The target is a cyclophilin domain protein from Campylobacter.

Target sequence: MKIVFITQSGKVFATLNDSKISRDFYSLLPLKIELKDYAGAEKYAKLARPLDIRDEPSTDGKKGDISYFAPWGNFVIYYKNQPFYEGIIRLGRFDGDFNAVINSKNVEIKVVK

Starting minibinder sequence: SRRRRILGQLEFLFESFRDHLRHLQGAVRRARESGSEEDIADAEEASEMFAVFLVFFAKNYDRLRRKLAQ

Predicted structure:
């Protein structure tokens, strides 16, 4: 499932996994979100509702991952690798360079046909 | 080697701990200095996030500690 981030600096493309949680996230689009920085490693925003995490394996946070942090209900973008992976569920990854997203405070996320 | 990989994973975990702690420390300092409602709310959020992180840190540290002893 392809998605696009609309930023003031341009469009950034990403690909979601074909999983229950990724389809649940996809169903929320379009979204307008304000990204906050955490620990110099990730951008995050709290979702309006929790995602369905049933049968979803946890993973680590790798640079370029688009993830969901279940304990806090956060949408997360990693821009620095993190060893912390319990409760992190990867939704997908950016297709390439994503600096325009991590340098933006506000982004809109849309589906790509 | 296996032991060298585990030690590298421990170093990475410790770097992550430092980053998480520094984030909380910064938020608390700003709230104390400004007294603003926004900064206080940010410090409360950072504190909750750090509490969740501590649970995962402890689990990951204990797992790596055991593997190193093997």
């Amino acid at each position: 499932m392809k998605i696009v981030f609309i930023t003031q600096s341009g469009k950034v493309f990403a690909t979601l996994n074909d999983s229950k949680i990724s389809r649940d996230f996809y169903s929320l689009l379009p979204l307008k979100i304000e990204l906050k920085d955490y620990a110099g490693a990730e951008k995050y925003a709290k979702l309006a509702r929790p995602l369905d995490i049933r049968d979803e394996p946890s993973t680590d946070g790798k640079k370029g991952d688009i993830s969901y942090f279940a304990p806090w209900g956060n949408f997360v973008i990693y821009y620095k690798n993190q060893p912390f992976y319990e409760g992190i569920i990867r939704l997908g990854r950016f297709d390439g360079d994503f600096n325009a997203v991590i340098n933006s405070k506000n982004v809109e996320i849309k589906v790509v046909k | 080697s296996r032991r060298r990989r585990i030690l590298g994973q421990l170093e990475f975990l410790f770097e992550s701990f430092r980053d998480h702690l520094r984030h909380l420390q910064g938020a608390v300092r700003r709230a104390r200095e400004s007294g603003s409602e926004e900064d206080i709310a940010d410090a409360e959020e950072a504190s909750e996030m750090f509490a969740v992180f501590l649970v995962f840190f402890a689990k990951n540290y204990d797992r790596l500690r055991r593997k190193l002893a093997q």

All structures and effects described here come from computation, and none was measured in an experiment.

## Candidate 1: M49Q

M49, on the binder's second helix, rests against the target's aromatic Y38, Y44 and W72. With M49Q, the prediction is essentially unchanged, and the starting design remains the current lead. Glutamine keeps the contact with Y38 and forms a hydrogen bond to Y44, which may offset the packing lost on Y44 and W72.

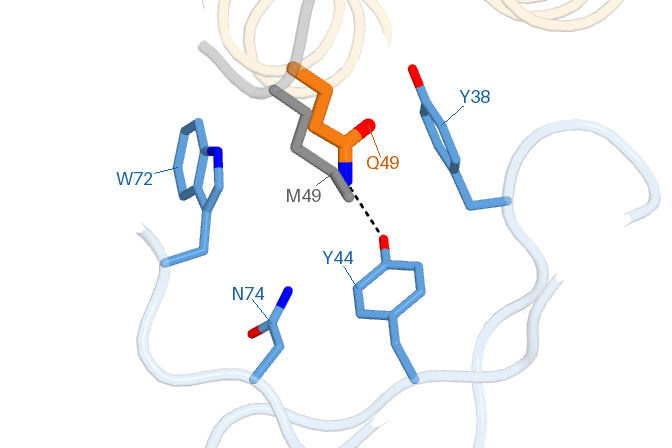
M49Q near target Y38, Y44 and W72, with the old side chain in gray, the new one in orange and target residues in blue. Only one of the repeated predictions is pictured each time, with dashes for its possible hydrogen bonds; the text goes by what most predictions agree on, which may be fewer bonds.

## Candidate 2: H23V

On the binder's first helix, H23 lies against target Y38 and A39 and hydrogen-bonds to the A39 backbone. H23V comes out behind in the prediction and is dropped. The model cannot place this variant reliably, but valine is shorter and its side chain cannot form that bond, which is a plausible cause.

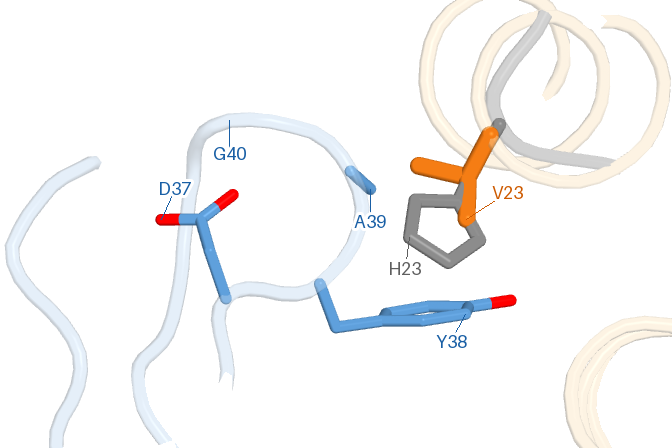
H23V laid onto the earlier design's pose, beside target Y38 and A39.

## Candidate 3: D19F/F56W/K59H

Binder D19 and K59 form salt bridges with target K80 and E86, respectively, while binder F56 contacts target F69, P71 and E86. Predicted affinity falls with D19F/F56W/K59H, so the current lead stays. The binding mode is uncertain. Weakened charge pairing and the bulk of tryptophan could each contribute, and their effects cannot be separated here.

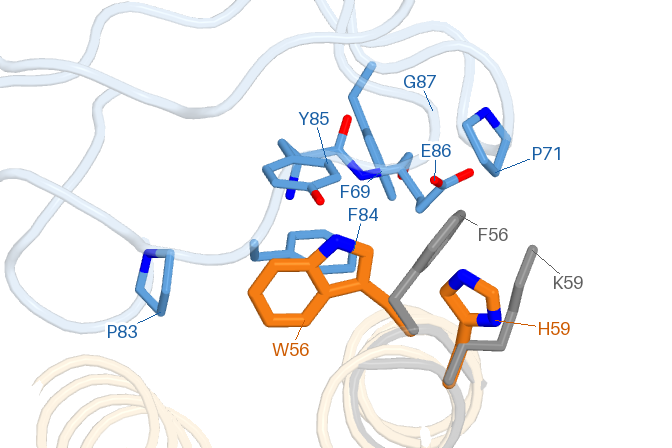
F56W and K59H laid onto the earlier design's pose, near target F69, P71 and E86.

## Candidate 4: M49P

M49P replaces the binder methionine that touches target Y38, Y44 and W72. It scores below the current lead and is discarded. No dependable structure emerges, though proline lacks a backbone amide hydrogen and probably distorts the helix, besides offering little reach toward those rings.

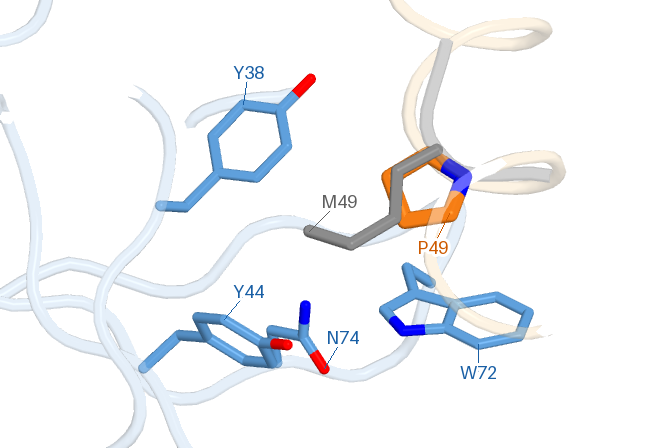
M49P laid onto the earlier design's pose, near target Y38, Y44 and W72.

## Candidate 5: M49F

M49F puts a phenyl ring where the binder's methionine meets target Y38, Y44 and W72. This candidate comes out ahead in the prediction and becomes the current lead. F49 keeps the same partners, although binder F56 loses touch with target F69. A broad, rigid ring likely fits this aromatic patch more fully than a flexible chain does.

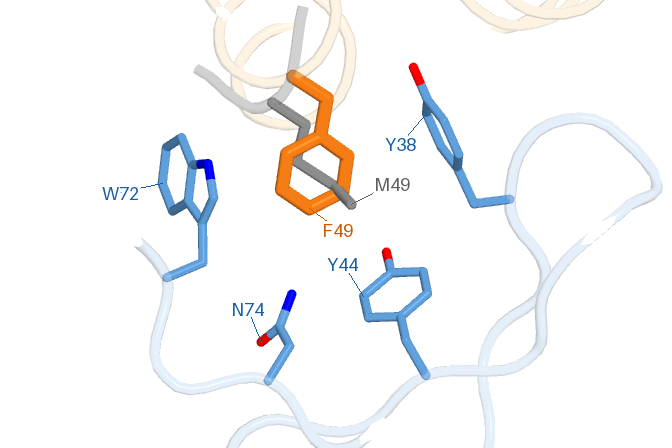
M49F among target Y38, Y44 and W72.

## Candidate 6: D19F

D19F, now tested alone, replaces the binder aspartate that pairs with target K80. Predicted affinity falls sharply, and the mutation is rejected. The variant's position on the target is unresolved, but phenylalanine cannot balance a lysine's charge, so the missing salt bridge is a likely reason.

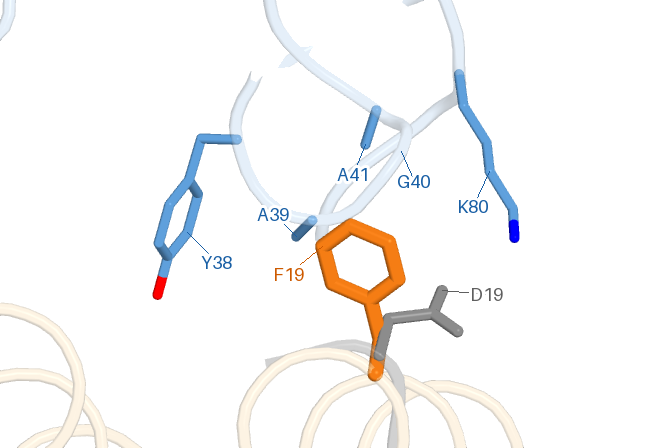
D19F laid onto the earlier design's pose, near target K80.

## Candidate 7: F49L

In the current lead, binder F49 sits against target Y38, Y44 and W72. F49L scores below it, and phenylalanine is retained. With no trustworthy pose, the explanation is tentative: leucine is also hydrophobic, but its shorter, branched shape may cover these rings less well.

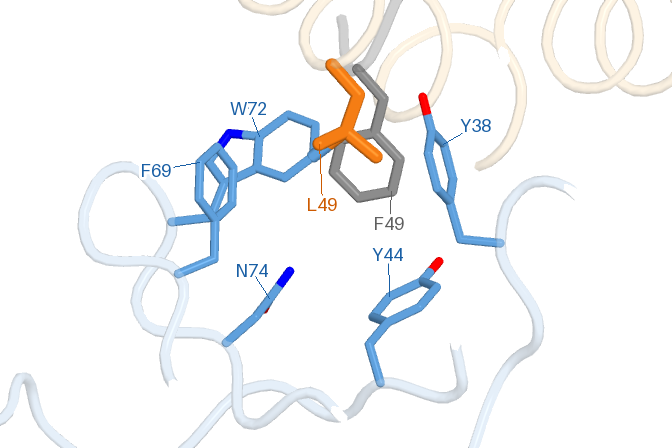
F49L near target Y38, Y44 and W72.

## Candidate 8: F12Y/D19N/E45L

Binder F12 lies along the target loop at N81, Q82 and P83, and D19 pairs with target K80. On the second helix, E45 touches target Y44 and hydrogen-bonds to it. F12Y/D19N/E45L comes out far behind in the prediction and is set aside. Its docking is unreliable, and no single mutation can be blamed, although losing the charge at 19 would be consistent with the D19F result.

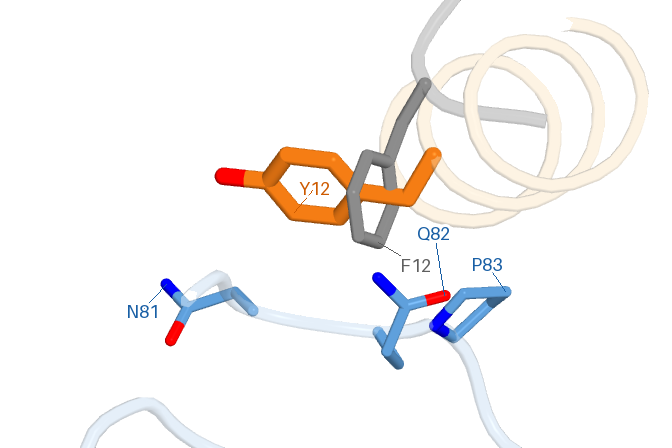
F12Y beside target N81, Q82 and P83.

## Candidate 9: F12K

F12K swaps the binder ring that covers target N81, Q82 and P83 for a charged chain. It scores far below the current lead, which keeps F12. The model finds no convincing arrangement for the complex. Lysine presumably cannot supply the flat, nonpolar face that suits the target's proline and the loop around it.

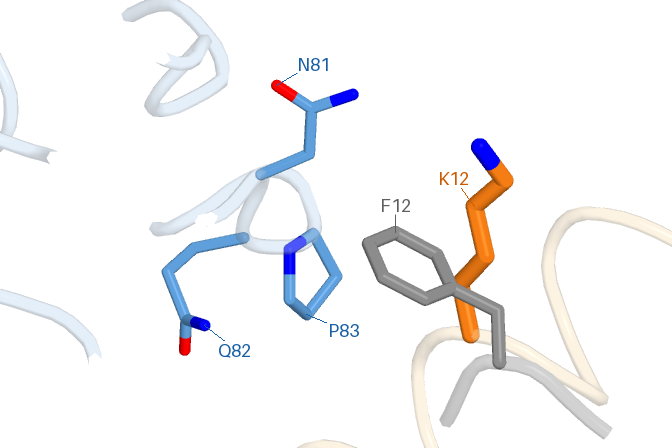
F12K beside target N81, Q82 and P83.

## Candidate 10: E45H

Binder E45 contacts target Y44 through packing and a hydrogen bond, and in the starting design it also paired with target K36. E45H brings a large fall in predicted affinity and is not kept. The new contacts are uncertain, but histidine has no negative charge to offer near K36 and may not reproduce the glutamate's reach.

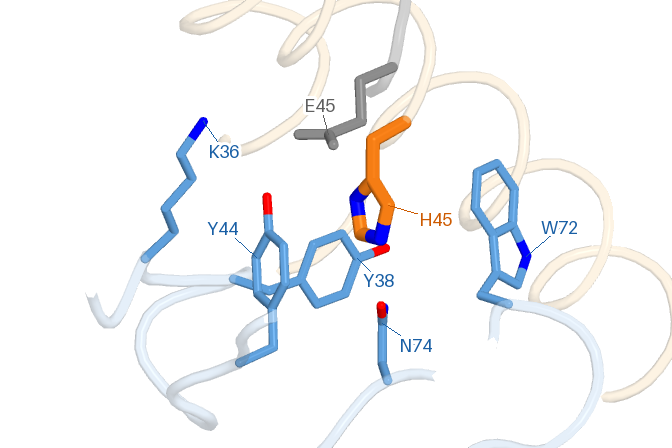
E45H near target K36 and Y44.

## Candidate 11: E48D/V52T/N60Q

In the current lead, binder E48 and V52 both touch target W72, while N60 only grazes target F84. E48D/V52T/N60Q scores above that design and replaces it, carrying these mutations forward with M49F.

D48 still touches W72, and Q60 remains marginal at F84. T52 contacts target F69 and W72 and forms a hydrogen bond to W72. Threonine adds a hydroxyl to a valine-like shape, so that bond is a reasonable explanation, but none of the mutations is tested alone.

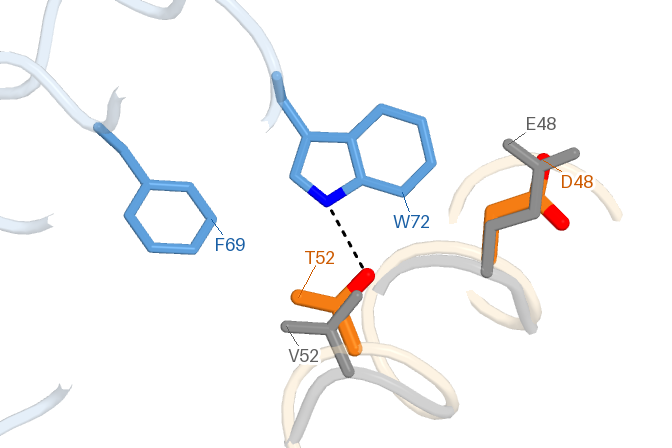
V52T and E48D near target F69 and W72.

## Candidate 12: E45A/F49Q/F50W

Binder E45 now pairs with target K36 as well as contacting Y44. F49 lies against target Y38, Y44 and W72, and F50 just brushes Y38. With E45A/F49Q/F50W, predicted affinity falls steeply, leaving the current lead in place.

A45 makes no stable contact, and a salt bridge from binder D42 to K36 also disappears. Q49 touches Y38 and W72 and hydrogen-bonds to Y44, while W50 stays peripheral. Lost charge pairing and the missing ring at 49 may both matter, though their shares are unknown.

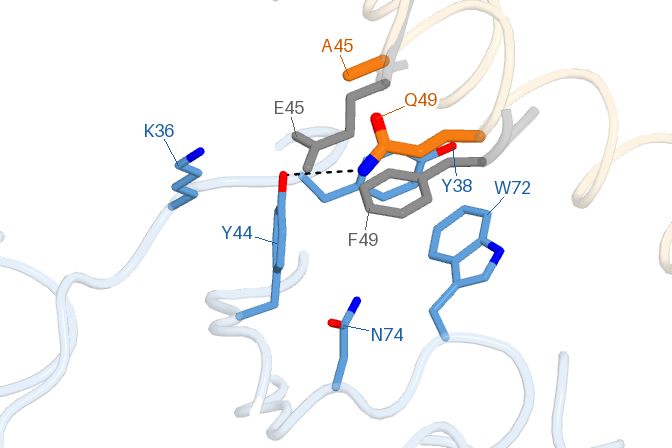
F49Q and E45A near target K36, Y38, Y44 and W72.

## Candidate 13: F53L

Binder F53, on the second helix, leans on target Y85. F53L comes out well behind in the prediction and is dropped. Leucine still touches Y85, so the contacts alone do not explain the large loss. The ring may provide a closer fit or help support the binder's own fold.

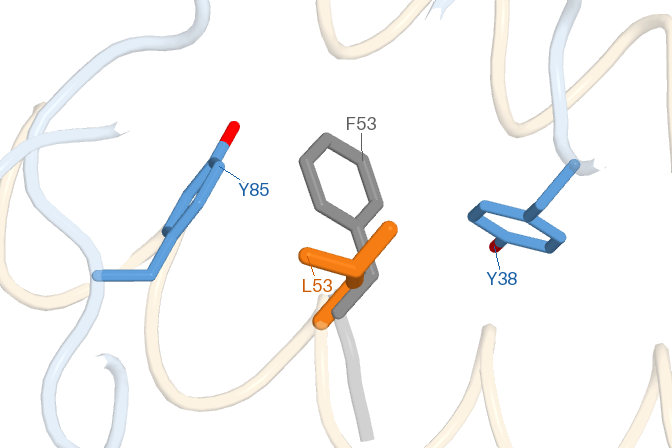
F53L near target Y38 and Y85.

## Candidate 14: K59F

K59F replaces the binder lysine that forms a salt bridge with target E86. The candidate scores far below the current lead, so lysine stays. F59 finds no lasting partner on the target, which suggests that the charge pair is lost with nothing to compensate.

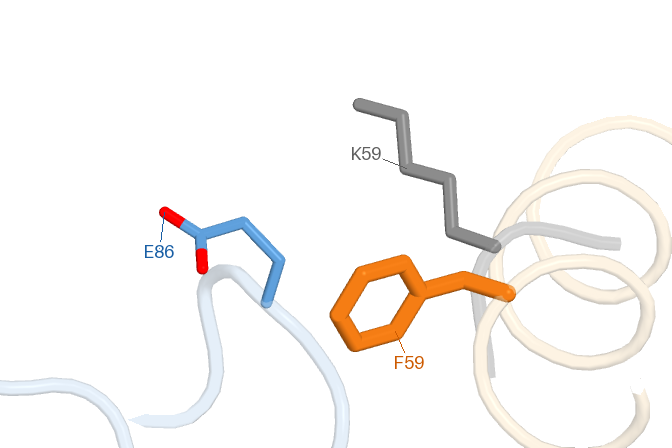
K59F near target E86.

## Candidate 15: E45R

E45R reverses the charge of the binder residue that pairs with target K36 and hydrogen-bonds to Y44. Predicted affinity falls a long way, and the current lead is unchanged. The pose is doubtful, but repulsion between arginine and K36 is plausible. Together with E45H, this points to a preference for negative charge here.

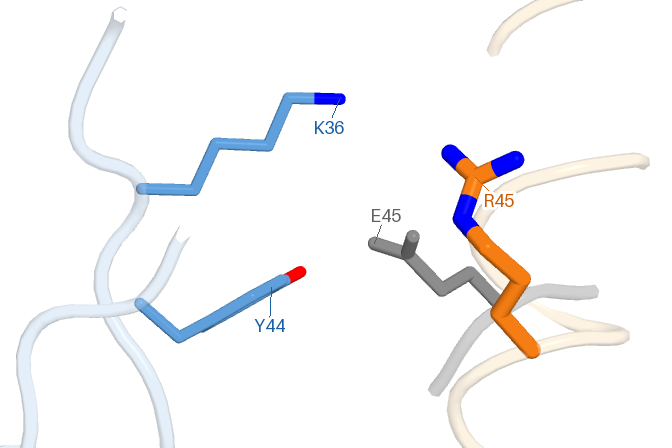
E45R near target K36 and Y44.

## Candidate 16: F56L

In the current lead, binder F56 contacts target F69, Y85 and E86. F56L comes out far ahead in the prediction and is adopted.

L56 keeps the same partners, and the other contact changes lie elsewhere. Binder L13 gains packing on target Y85, and Q60 settles onto target F84. Meanwhile, binder D42 loses its salt bridge to target K36, E45 its packing on Y44, and T52 its contact with F69. The smaller side chain may let the helices sit better against the F84 and Y85 loop. That would fit the setback with tryptophan in candidate 3, although other mutations accompanied it.

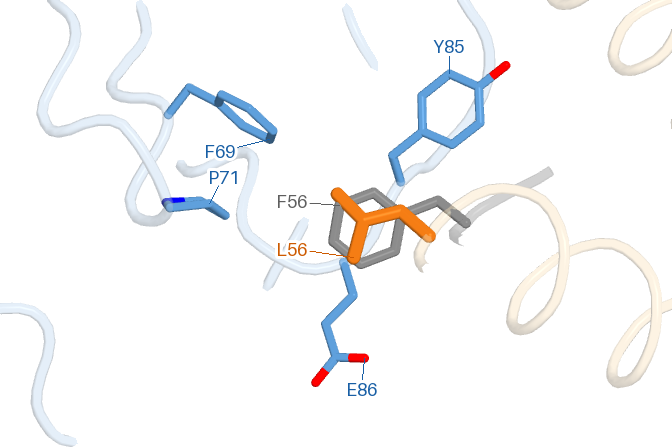
F56L near target F69, Y85 and E86.

## The final design and the target's preferences

The best design overall carries E48D/M49F/V52T/F56L/N60Q. It scores far above the starting design, and its interface is modelled with confidence.

Final sequence: SRRRRILGQLEFLFESFRDHLRHLQGAVRRARESGSEEDIADAEEASDFFATFLVLFAKQYDRLRRKLAQ

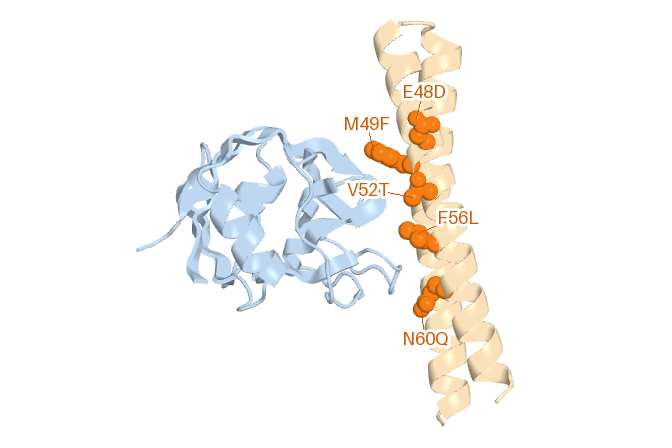
The whole final complex, with the target in pale blue, the binder in pale orange and side chains that differ from the start as orange spheres.

The predictions favor side chains matched in shape to the target's aromatic surface. On the binder's second helix, that means phenylalanine at 49 against target Y38, Y44 and W72, phenylalanine at 53 against Y85, and the smaller leucine at 56 against F69, Y85 and E86. Threonine at 52 offers a hydrogen bond to target W72, though it is favored only as part of a set with D48 and Q60.

On the first helix, the predictions favor phenylalanine at 12 over the target's N81 to P83 loop, and histidine at 23, where it can bond to the target's A39 backbone. Binder L13, S16 and H20 also contribute contacts, but no alternatives to them are tested. Complementary charges complete the interface: binder D19 opposite target K80, E45 opposite K36, and K59 opposite E86.

The changes to avoid, according to the predictions, are removing or reversing those charges, lysine at 12, valine at 23, proline at 49, and leucine in place of the rings at 49 and 53. The same phenylalanine-to-leucine swap is strongly favored at 56, so side-chain size has to be judged site by site.